The starting design is a nanobody of 117 residues directed at a DUF5634 family protein from Bacillales. All structures and outcomes described here are computed, and none has been tested in the laboratory.

Target: MEFQSREEVIRDLQKQMPSIMDEFDVEEIGVYEEEGEGNHYYMGYTVRKNGHVYMINTPYVKNDKKELTQAEETWTIQEEEGESKGYRSLNEVFQKINEKTLH

Starting binder: EVQLVESGGGLVQPGGSLRLSCVGSGRLSGIISLGWYRQAPGQEPEFLARIDVFGKLDYADSVKGRFTISRDLAKSTVYLQMDYLKPEDTAVYYCNARFIKKGREAWGQGTQVTVSS

Folding the sequences together gives this model.
């Protein structure tokens, strides 16, 4: 398990944005980050897809130098009606988002 | 719980500048926009500036070109830089956060800005 600076994590997330937008037909994308309780930190993406905003993130922990390592390899989806957890990949996340936007 | 605390208000001469800060604490999960409003005595609240979660900026015509909103996500802080201040800018300035969860919103307690000779 290797710790990275916040800026290094952001750069890694940003590198994936073009692929995410293309593969999952995302309308807008930005980096999501949130300070949690204690040493917890959450990072991922905010996306607009089919007119709706979703925040998708995965948990990190901070060391004493404020460097980050991933605490779990699972994603959480936050949206207007609530949140759901336990997605093992971005593919699973966007499969779920697609289900929510189909009528 | 969410708390928003404004600072940086004060007395300034016409033509001067001030930078307001709004520091958030508590459960800040799911913020979709951050903004600034103001209210003078006997007046309705006035929208000034907003930055959404994608970084898109929106300004009221009354302050466009003079006020600038920005944010520092690592510090959970949003700023309002106010330049070329006029006596009509005198008001209590409020920070606002809107959240992704339906109907959830938070307001600061306000900071006084007075523009006078």
């Amino acid at each position: 398990m290797e710790f990275q600076s916040r800026e290094e994590v952001i750069r890694d997330l940003q590198k994936q944005m073009p692929s995410i937008m293309d593969e999952f037909d995302v309308e807008e994308i930005g980096v999501y980050e949130e300070e949690g309780e204690g040493n917890h930190y959450y990072m991922g993406y905010t996306v607009r897809k089919n007119g709706h905003v979703y925040m998708i993130n995965t948990p990190y922990v901070k060391n004493d130098k404020k460097e980050l390592t991933q605490a779990e390899e699972t994603w959480t989806i936050q949206e207007e009606e609530g949140e759901s957890k336990g997605y093992r990949s971005l593919n699973e996340v966007f499969q779920k988002i697609n289900e929510k936007t189909l009528h | 719980e969410v708390q928003l605390v404004e600072s940086g208000g004060g007395l300034v001469q016409p033509g001067g500048s001030l930078r307001l800060s709004c520091v958030g604490s508590g459960r800040l999960s799911g913020i979709i926009s951050l903004g600034w409003y103001r209210q003078a005595p006997g007046q309705e609240p006035e929208f000034l500036a907003r930055i959404d979660v994608f970084g898109k900026l929106d300004y009221a015509d009354s302050v466009k070109g003079r006020f600038t909103i920005s944010r520092d996500l690592a510090k959970s802080t949003v700023y309002l830089q106010m330049d070329y201040l006029k006596p009509e800018d005198t008001a209590v300035y409020y920070c606002n956060a809107r959240f992704i969860k339906k109907g959830r919103e938070a307001w600061g307690q306000g900071t006084q800005v007075t523009v006078s000779s």

Numbering is sequential along each chain and follows no antibody scheme. The nanobody sits mainly on the target's strands. In CDR1, Ser29 hydrogen-bonds to target Glu34 and Gln78, the Gly30 backbone bonds to target Tyr32, and Ile32 rests on target Met55. In CDR2, Val53 touches target Thr46, while Phe54 covers target Glu28, Ile29, Thr46, Val47, Arg48 and Val53. In CDR3, Ile100 meets target Val53, Met55 and Glu79, and Lys102 pairs backbones with target Glu80. Framework Ala74 touches target Arg6.

Each design is compared with its parent, the best design so far. Substitutions always refer to the binder.

## Design 1: Phe54Lys

With Phe54Lys, predicted affinity falls sharply. The ring's broad contact, from target Glu28 to Val53, gives way to no reliable binding mode at all. A flexible, charged lysine probably cannot replace a flat hydrophobic surface, even with target Glu28 nearby. The starting design remains the parent.

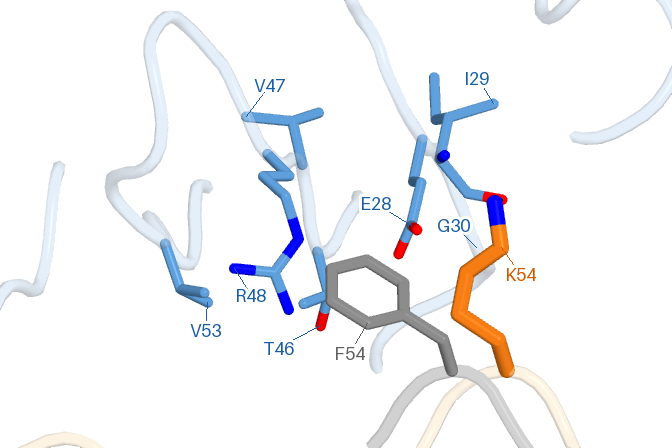
Phe54Lys beside target Glu28, Thr46, Arg48 and Val53, with the old side chain gray, the new one orange and target residues blue. Only one of the repeated predictions is pictured each time, with dashes for its possible hydrogen bonds; the discussion ignores those that don't recur across predictions.

## Design 2: Ile32Leu + Lys101Glu + Lys102Arg

Ile32Leu + Lys101Glu + Lys102Arg is expected to enhance affinity. Leu32 keeps the contact with target Met55 and also reaches target Val53. Arg102 retains the backbone bond and adds salt bridges to target Glu80 and Glu81, an acidic pair suited to its guanidinium group. Position 101 only grazes target Glu80, before and after. The credit cannot be divided, and all three substitutions enter the new parent.

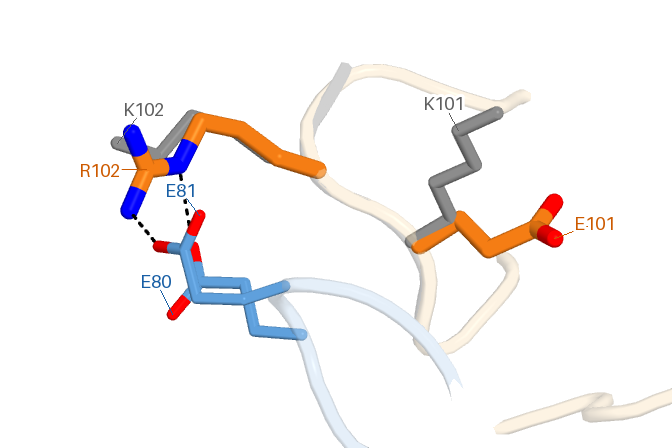
Lys101Glu and Lys102Arg near target Glu80 and Glu81.

## Design 3: Phe54Ile + Arg102Phe

Predicted affinity drops steeply for Phe54Ile + Arg102Phe, and the complex cannot be modelled with certainty. Isoleucine is hydrophobic but lacks the ring that spans target Thr46 to Arg48, and phenylalanine cannot form salt bridges with target Glu80 and Glu81. Either loss may matter.

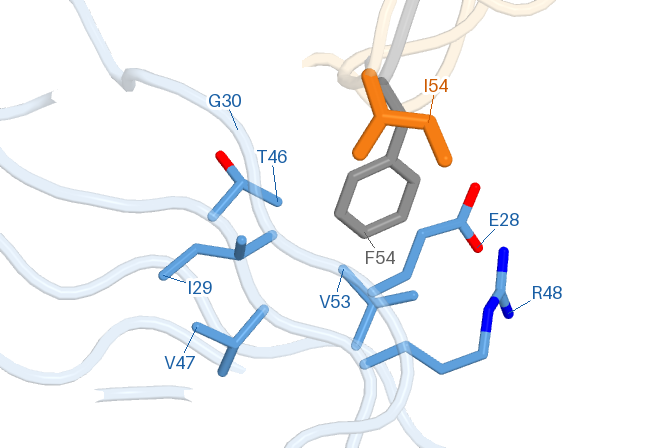
Phe54Ile, laid onto the parent's pose, with target Ile29, Thr46, Val47 and Arg48.

## Design 4: Val53Ala + Glu101Gln

Val53Ala + Glu101Gln raises predicted affinity. Alanine still touches target Thr46, and glutamine, like glutamate, only brushes target Glu80. The contacts therefore do not explain the gain, although removing a negative charge near an acidic loop could help. Both substitutions carry forward.

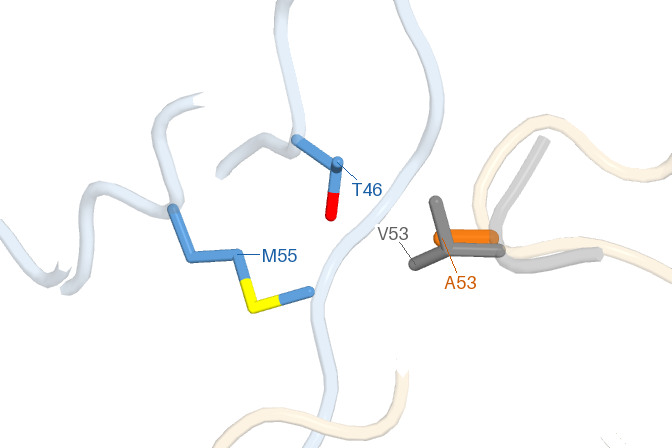
Val53Ala with target Thr46 and Met55.

## Design 5: Ser29Val + Ile31Tyr

Ser29Val + Ile31Tyr is expected to reduce affinity greatly. Valine lies against target Glu34 but has no hydroxyl, so the hydrogen bonds to target Glu34 and Gln78 disappear. Position 31 stays at the fringe of target Met55. The lost bonds are the likelier cause, though the pair is not separated.

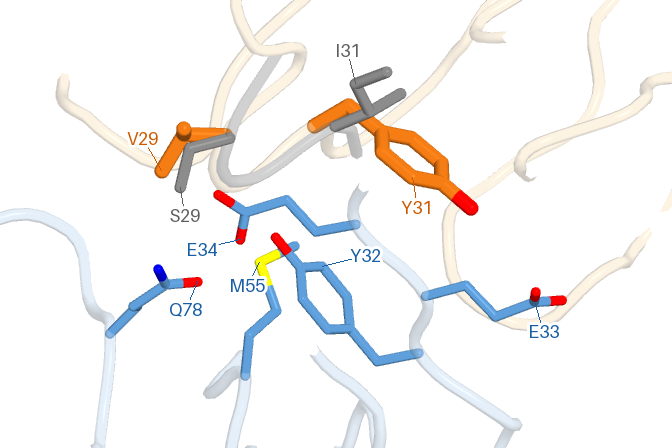
Ser29Val and Ile31Tyr near target Glu34, Met55 and Gln78.

## Design 6: Arg102Tyr

Arg102Tyr leaves predicted affinity about level. The salt bridges go, but tyrosine pairs backbones with target Glu80, leans on target Glu81 and hydrogen-bonds to that residue's backbone. Binder Ile100 and Gln101 also gain contacts with target Gln78 and Gly82, respectively. These additions plausibly offset the lost charge pairing. Arginine is retained.

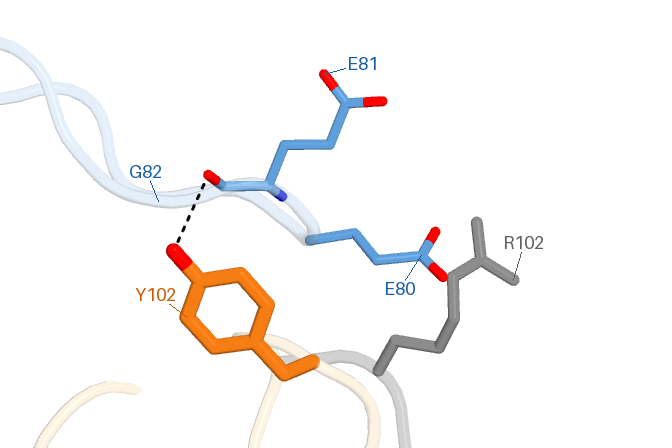
Arg102Tyr beside target Glu80, Glu81 and Gly82.

## Design 7: Arg98Glu

Predicted affinity rises with Arg98Glu. Neither side chain at this CDR3 position makes a lasting contact with the target, so the interface offers no explanation. An indirect effect on the loop's shape is possible. This design becomes the parent.

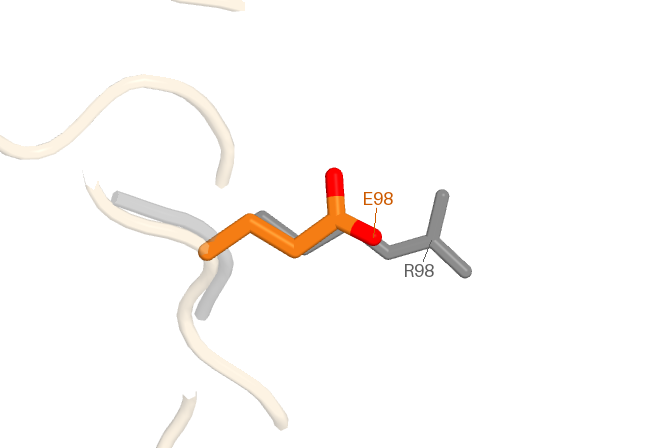
Arg98Glu, with no target residue close enough to be drawn.

## Design 8: Leu28Gly + Ser29Leu + Gly30Leu

Leu28Gly + Ser29Leu + Gly30Leu brings a large fall in predicted affinity. Position 28 loses its faint touch on target Glu34, and Leu29 loses both serine hydrogen bonds. Leu30 meets target Met55 and Gln78 but gives up the backbone bond to target Tyr32. Binder Arg102 also loses its bonds to target Glu80, suggesting that disturbance in CDR1 spreads to CDR3.

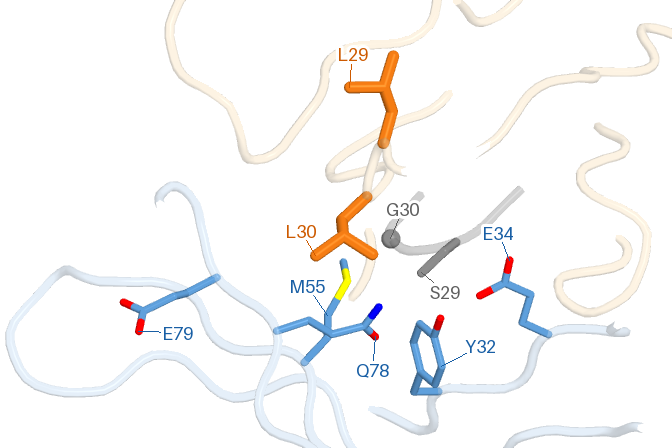
Ser29Leu and Gly30Leu among target Tyr32, Glu34, Met55 and Gln78.

## Design 9: Ala53Met + Ile100Arg + Arg102Tyr

For Ala53Met + Ile100Arg + Arg102Tyr, predicted affinity is far lower, and the binder shifts position. Met53 still touches target Thr46. Arg100 abandons the patch around target Val53, Tyr54 and Met55 for a salt bridge with target Glu34. Tyr102 loses touch with the target, and the CDR1 hydrogen bonds break. Since Tyr102 alone is tolerated in design 6, suspicion falls on the other two, especially the charge placed on a hydrophobic patch.

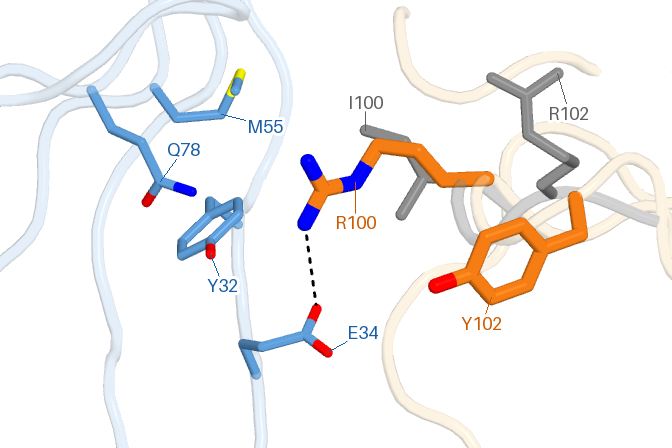
Ile100Arg and Arg102Tyr, the parent laid onto the new pose, with target Tyr32, Glu34, Met55 and Gln78.

## Design 10: Gly30Arg + Ile100Val

Gly30Arg + Ile100Val lowers predicted affinity substantially. Arg30 keeps the bond to target Tyr32, touches target Gln78 and Gly82, and bonds to the backbone of target Glu79. The shorter Val100 keeps target Met55 and Glu79 and gains Glu80, but lets go of target Val53, Tyr54 and Gln78. The hydrogen bonds of binder Ser29 and the backbone bond of binder Arg102 vanish. The new contacts, including a salt bridge from binder Arg27 to target Glu34, apparently cannot compensate.

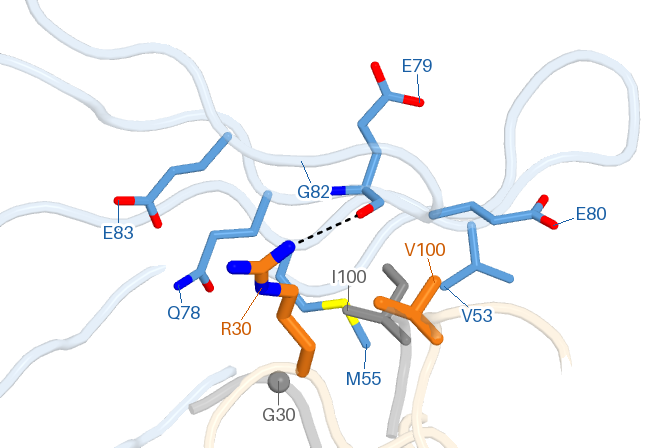
Gly30Arg and Ile100Val near target Val53, Met55, Gln78 and Glu79.

## Design 11: Ser29Met + Ile31Leu

A marked reduction in affinity is expected from Ser29Met + Ile31Leu, for which no dependable arrangement emerges. Ile31 is only marginally in contact with target Met55, so the more plausible cause is methionine's inability to reproduce the serine bonds to target Glu34 and Gln78.

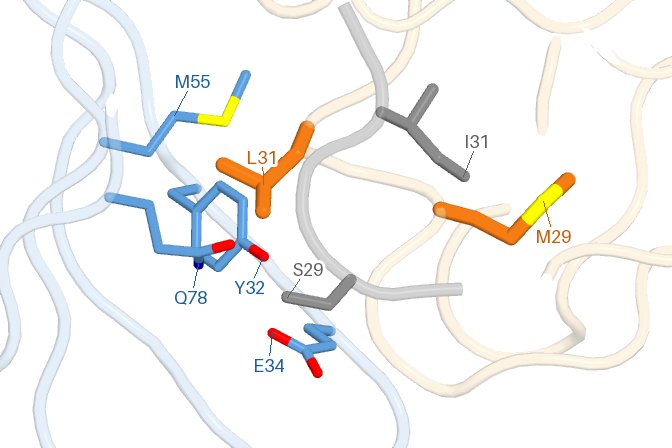
Ser29Met and Ile31Leu, laid onto the parent's pose, with target Glu34, Met55 and Gln78.

## Design 12: Ser29Asp + Leu32Glu + Phe54Leu

Under Ser29Asp + Leu32Glu + Phe54Leu, predicted affinity falls a long way and the binder's placement is uncertain. Judging from the parent, Asp29 would face the like charge of target Glu34, Glu32 would put a charge against target Met55, and Leu54 would cover less than the ring. Any of these could be responsible.

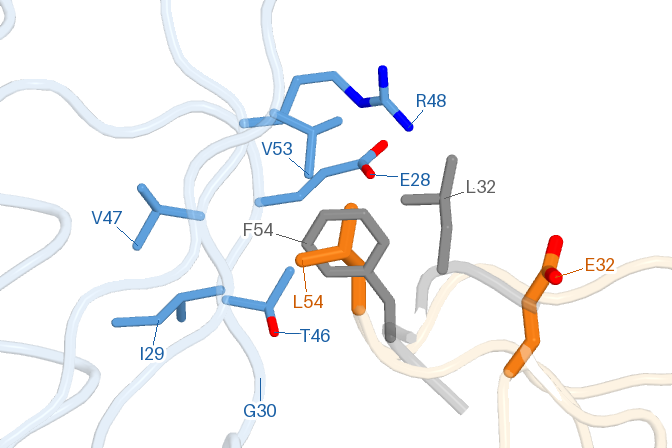
Leu32Glu and Phe54Leu with target Ile29, Thr46, Arg48 and Val53.

## Design 13: Ser29Thr + Leu32Met + Ile100Arg

Ser29Thr + Leu32Met + Ile100Arg is expected to reduce affinity severely, leaving no trustworthy complex. Threonine keeps a hydroxyl for target Glu34 and Gln78, and methionine remains hydrophobic for target Met55. Arginine on the patch that Ile100 covers is the most drastic change and echoes design 9, but the milder two are not cleared.

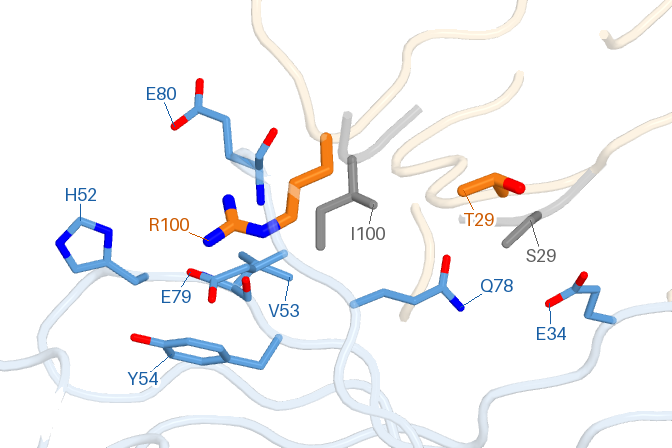
Ser29Thr and Ile100Arg, laid onto the parent's pose, with target Glu34, Val53, Tyr54 and Gln78.

## Design 14: Ser29Leu

Ser29Leu alone sends predicted affinity sharply down. Leucine rests against target Glu34 and Tyr42, replacing the hydrogen bonds to target Glu34 and Gln78. This isolates position 29 and suggests that its polar surroundings favor a small hydrogen-bonding residue over nonpolar bulk.

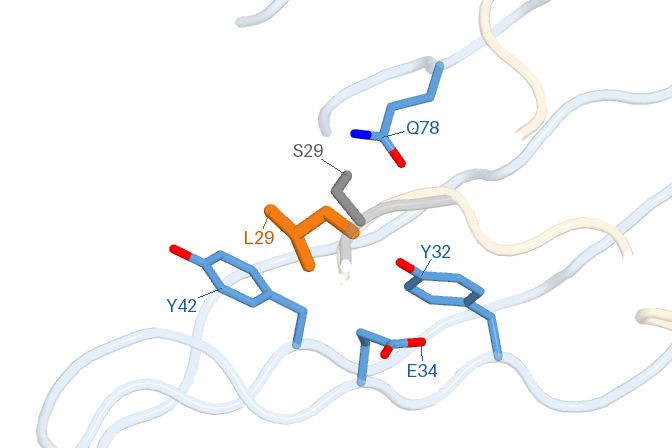
Ser29Leu with target Glu34, Tyr42 and Gln78.

## Design 15: Leu28Asn + Gly30Pro

Predicted affinity falls heavily with Leu28Asn + Gly30Pro. Asn28 no longer grazes target Glu34. Pro30 touches target Met55 and Gln78, but the backbone bond to target Tyr32 is gone, as are the bonds of binder Ser29 and the contact of binder Ala53. Proline lacks an amide hydrogen and restricts the backbone, which may reshape CDR1. Binder Ala74 gains contacts with target Glu33, Glu35 and Tyr41, evidently too little to make up the difference.

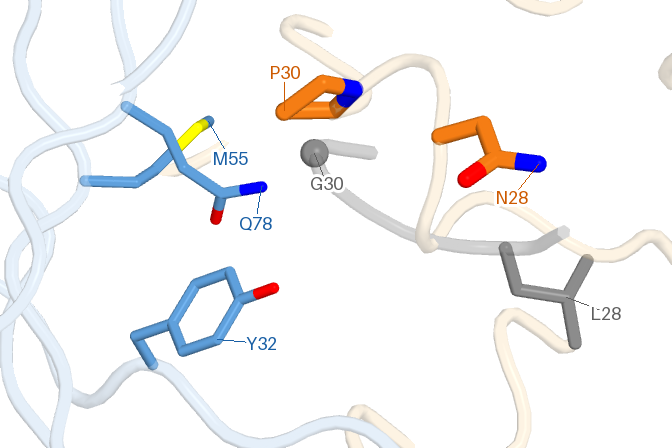
Leu28Asn and Gly30Pro near target Tyr32, Met55 and Gln78.

## Design 16: Leu32Pro

Leu32Pro causes a steep decline in predicted affinity, with no convincing binding mode. Proline removes the side chain that reaches target Met55 and may also distort the loop carrying binder Ser29 and Gly30.

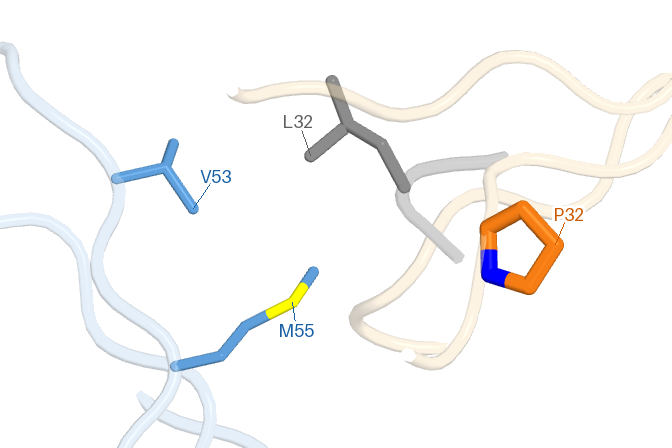
Leu32Pro, laid onto the parent's pose, with target Val53 and Met55.

## Design 17: Arg102Lys

Predicted affinity is essentially unchanged by Arg102Lys. Lysine keeps the backbone bond and close contact with target Glu80 but loses both salt bridges, and binder Ile100 slips off target Tyr54. Together with design 6, this suggests that the salt bridges are dispensable. The parent stands.

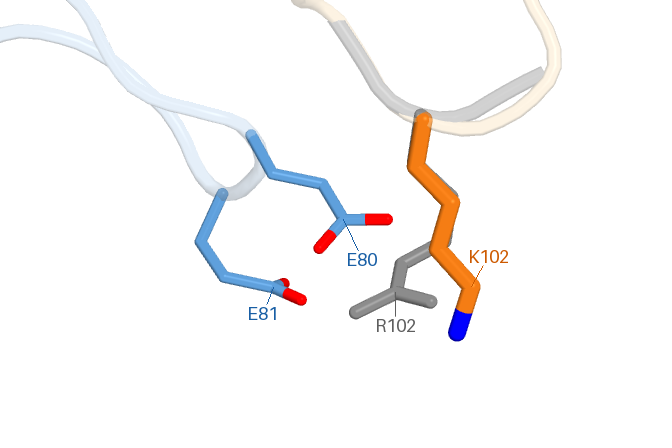
Arg102Lys beside target Glu80 and Glu81.

## What the predictions favor

The best overall is design 7, which differs from the start by Ile32Leu + Val53Ala + Arg98Glu + Lys101Gln + Lys102Arg. Its predicted affinity is far higher, and its interface is modelled with confidence. That interface also includes a salt bridge from binder Lys56 to target Glu28 and a contact between binder Leu73 and target Glu33.

Final binder: EVQLVESGGGLVQPGGSLRLSCVGSGRLSGILSLGWYRQAPGQEPEFLARIDAFGKLDYADSVKGRFTISRDLAKSTVYLQMDYLKPEDTAVYYCNAEFIQRGREAWGQGTQVTVSS

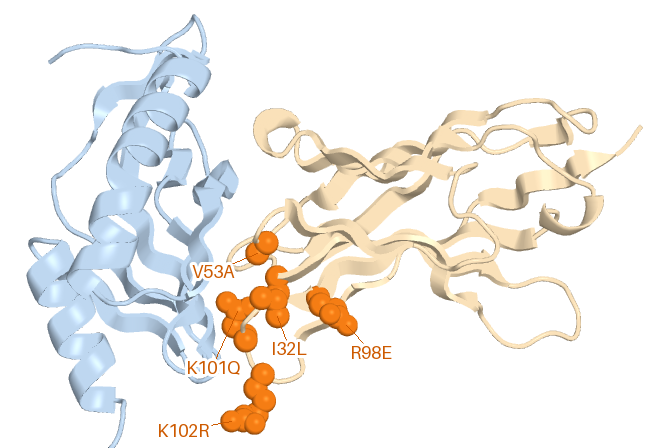
The final complex, target pale blue and binder pale orange, with side chains that differ from the start as orange spheres.

The predictions favor a binder that combines hydrophobic cover with well-placed hydrogen bonds. Phe54 spreads an aromatic ring over the target strands around Ile29 and Thr46 to Arg48, while Leu32 and Ile100 supply aliphatic side chains around target Met55. Ser29 offers a small hydroxyl to target Glu34 and Gln78, and Gly30 presents its backbone to target Tyr32. Position 102 pairs backbones with target Glu80 and accepts arginine, lysine or tyrosine. Ala53 and Gln101 are favored as a pair, and Glu98 for reasons the contacts do not reveal.

The clearest things to avoid are lysine at binder position 54, leucine at 29 and proline at 32, each damaging alone in the predictions. Combined substitutions also argue against any replacement tried for Ser29, Gly30, Phe54 or Ile100, especially one that puts charge on a hydrophobic patch or trades the CDR1 hydrogen bonds for bulk.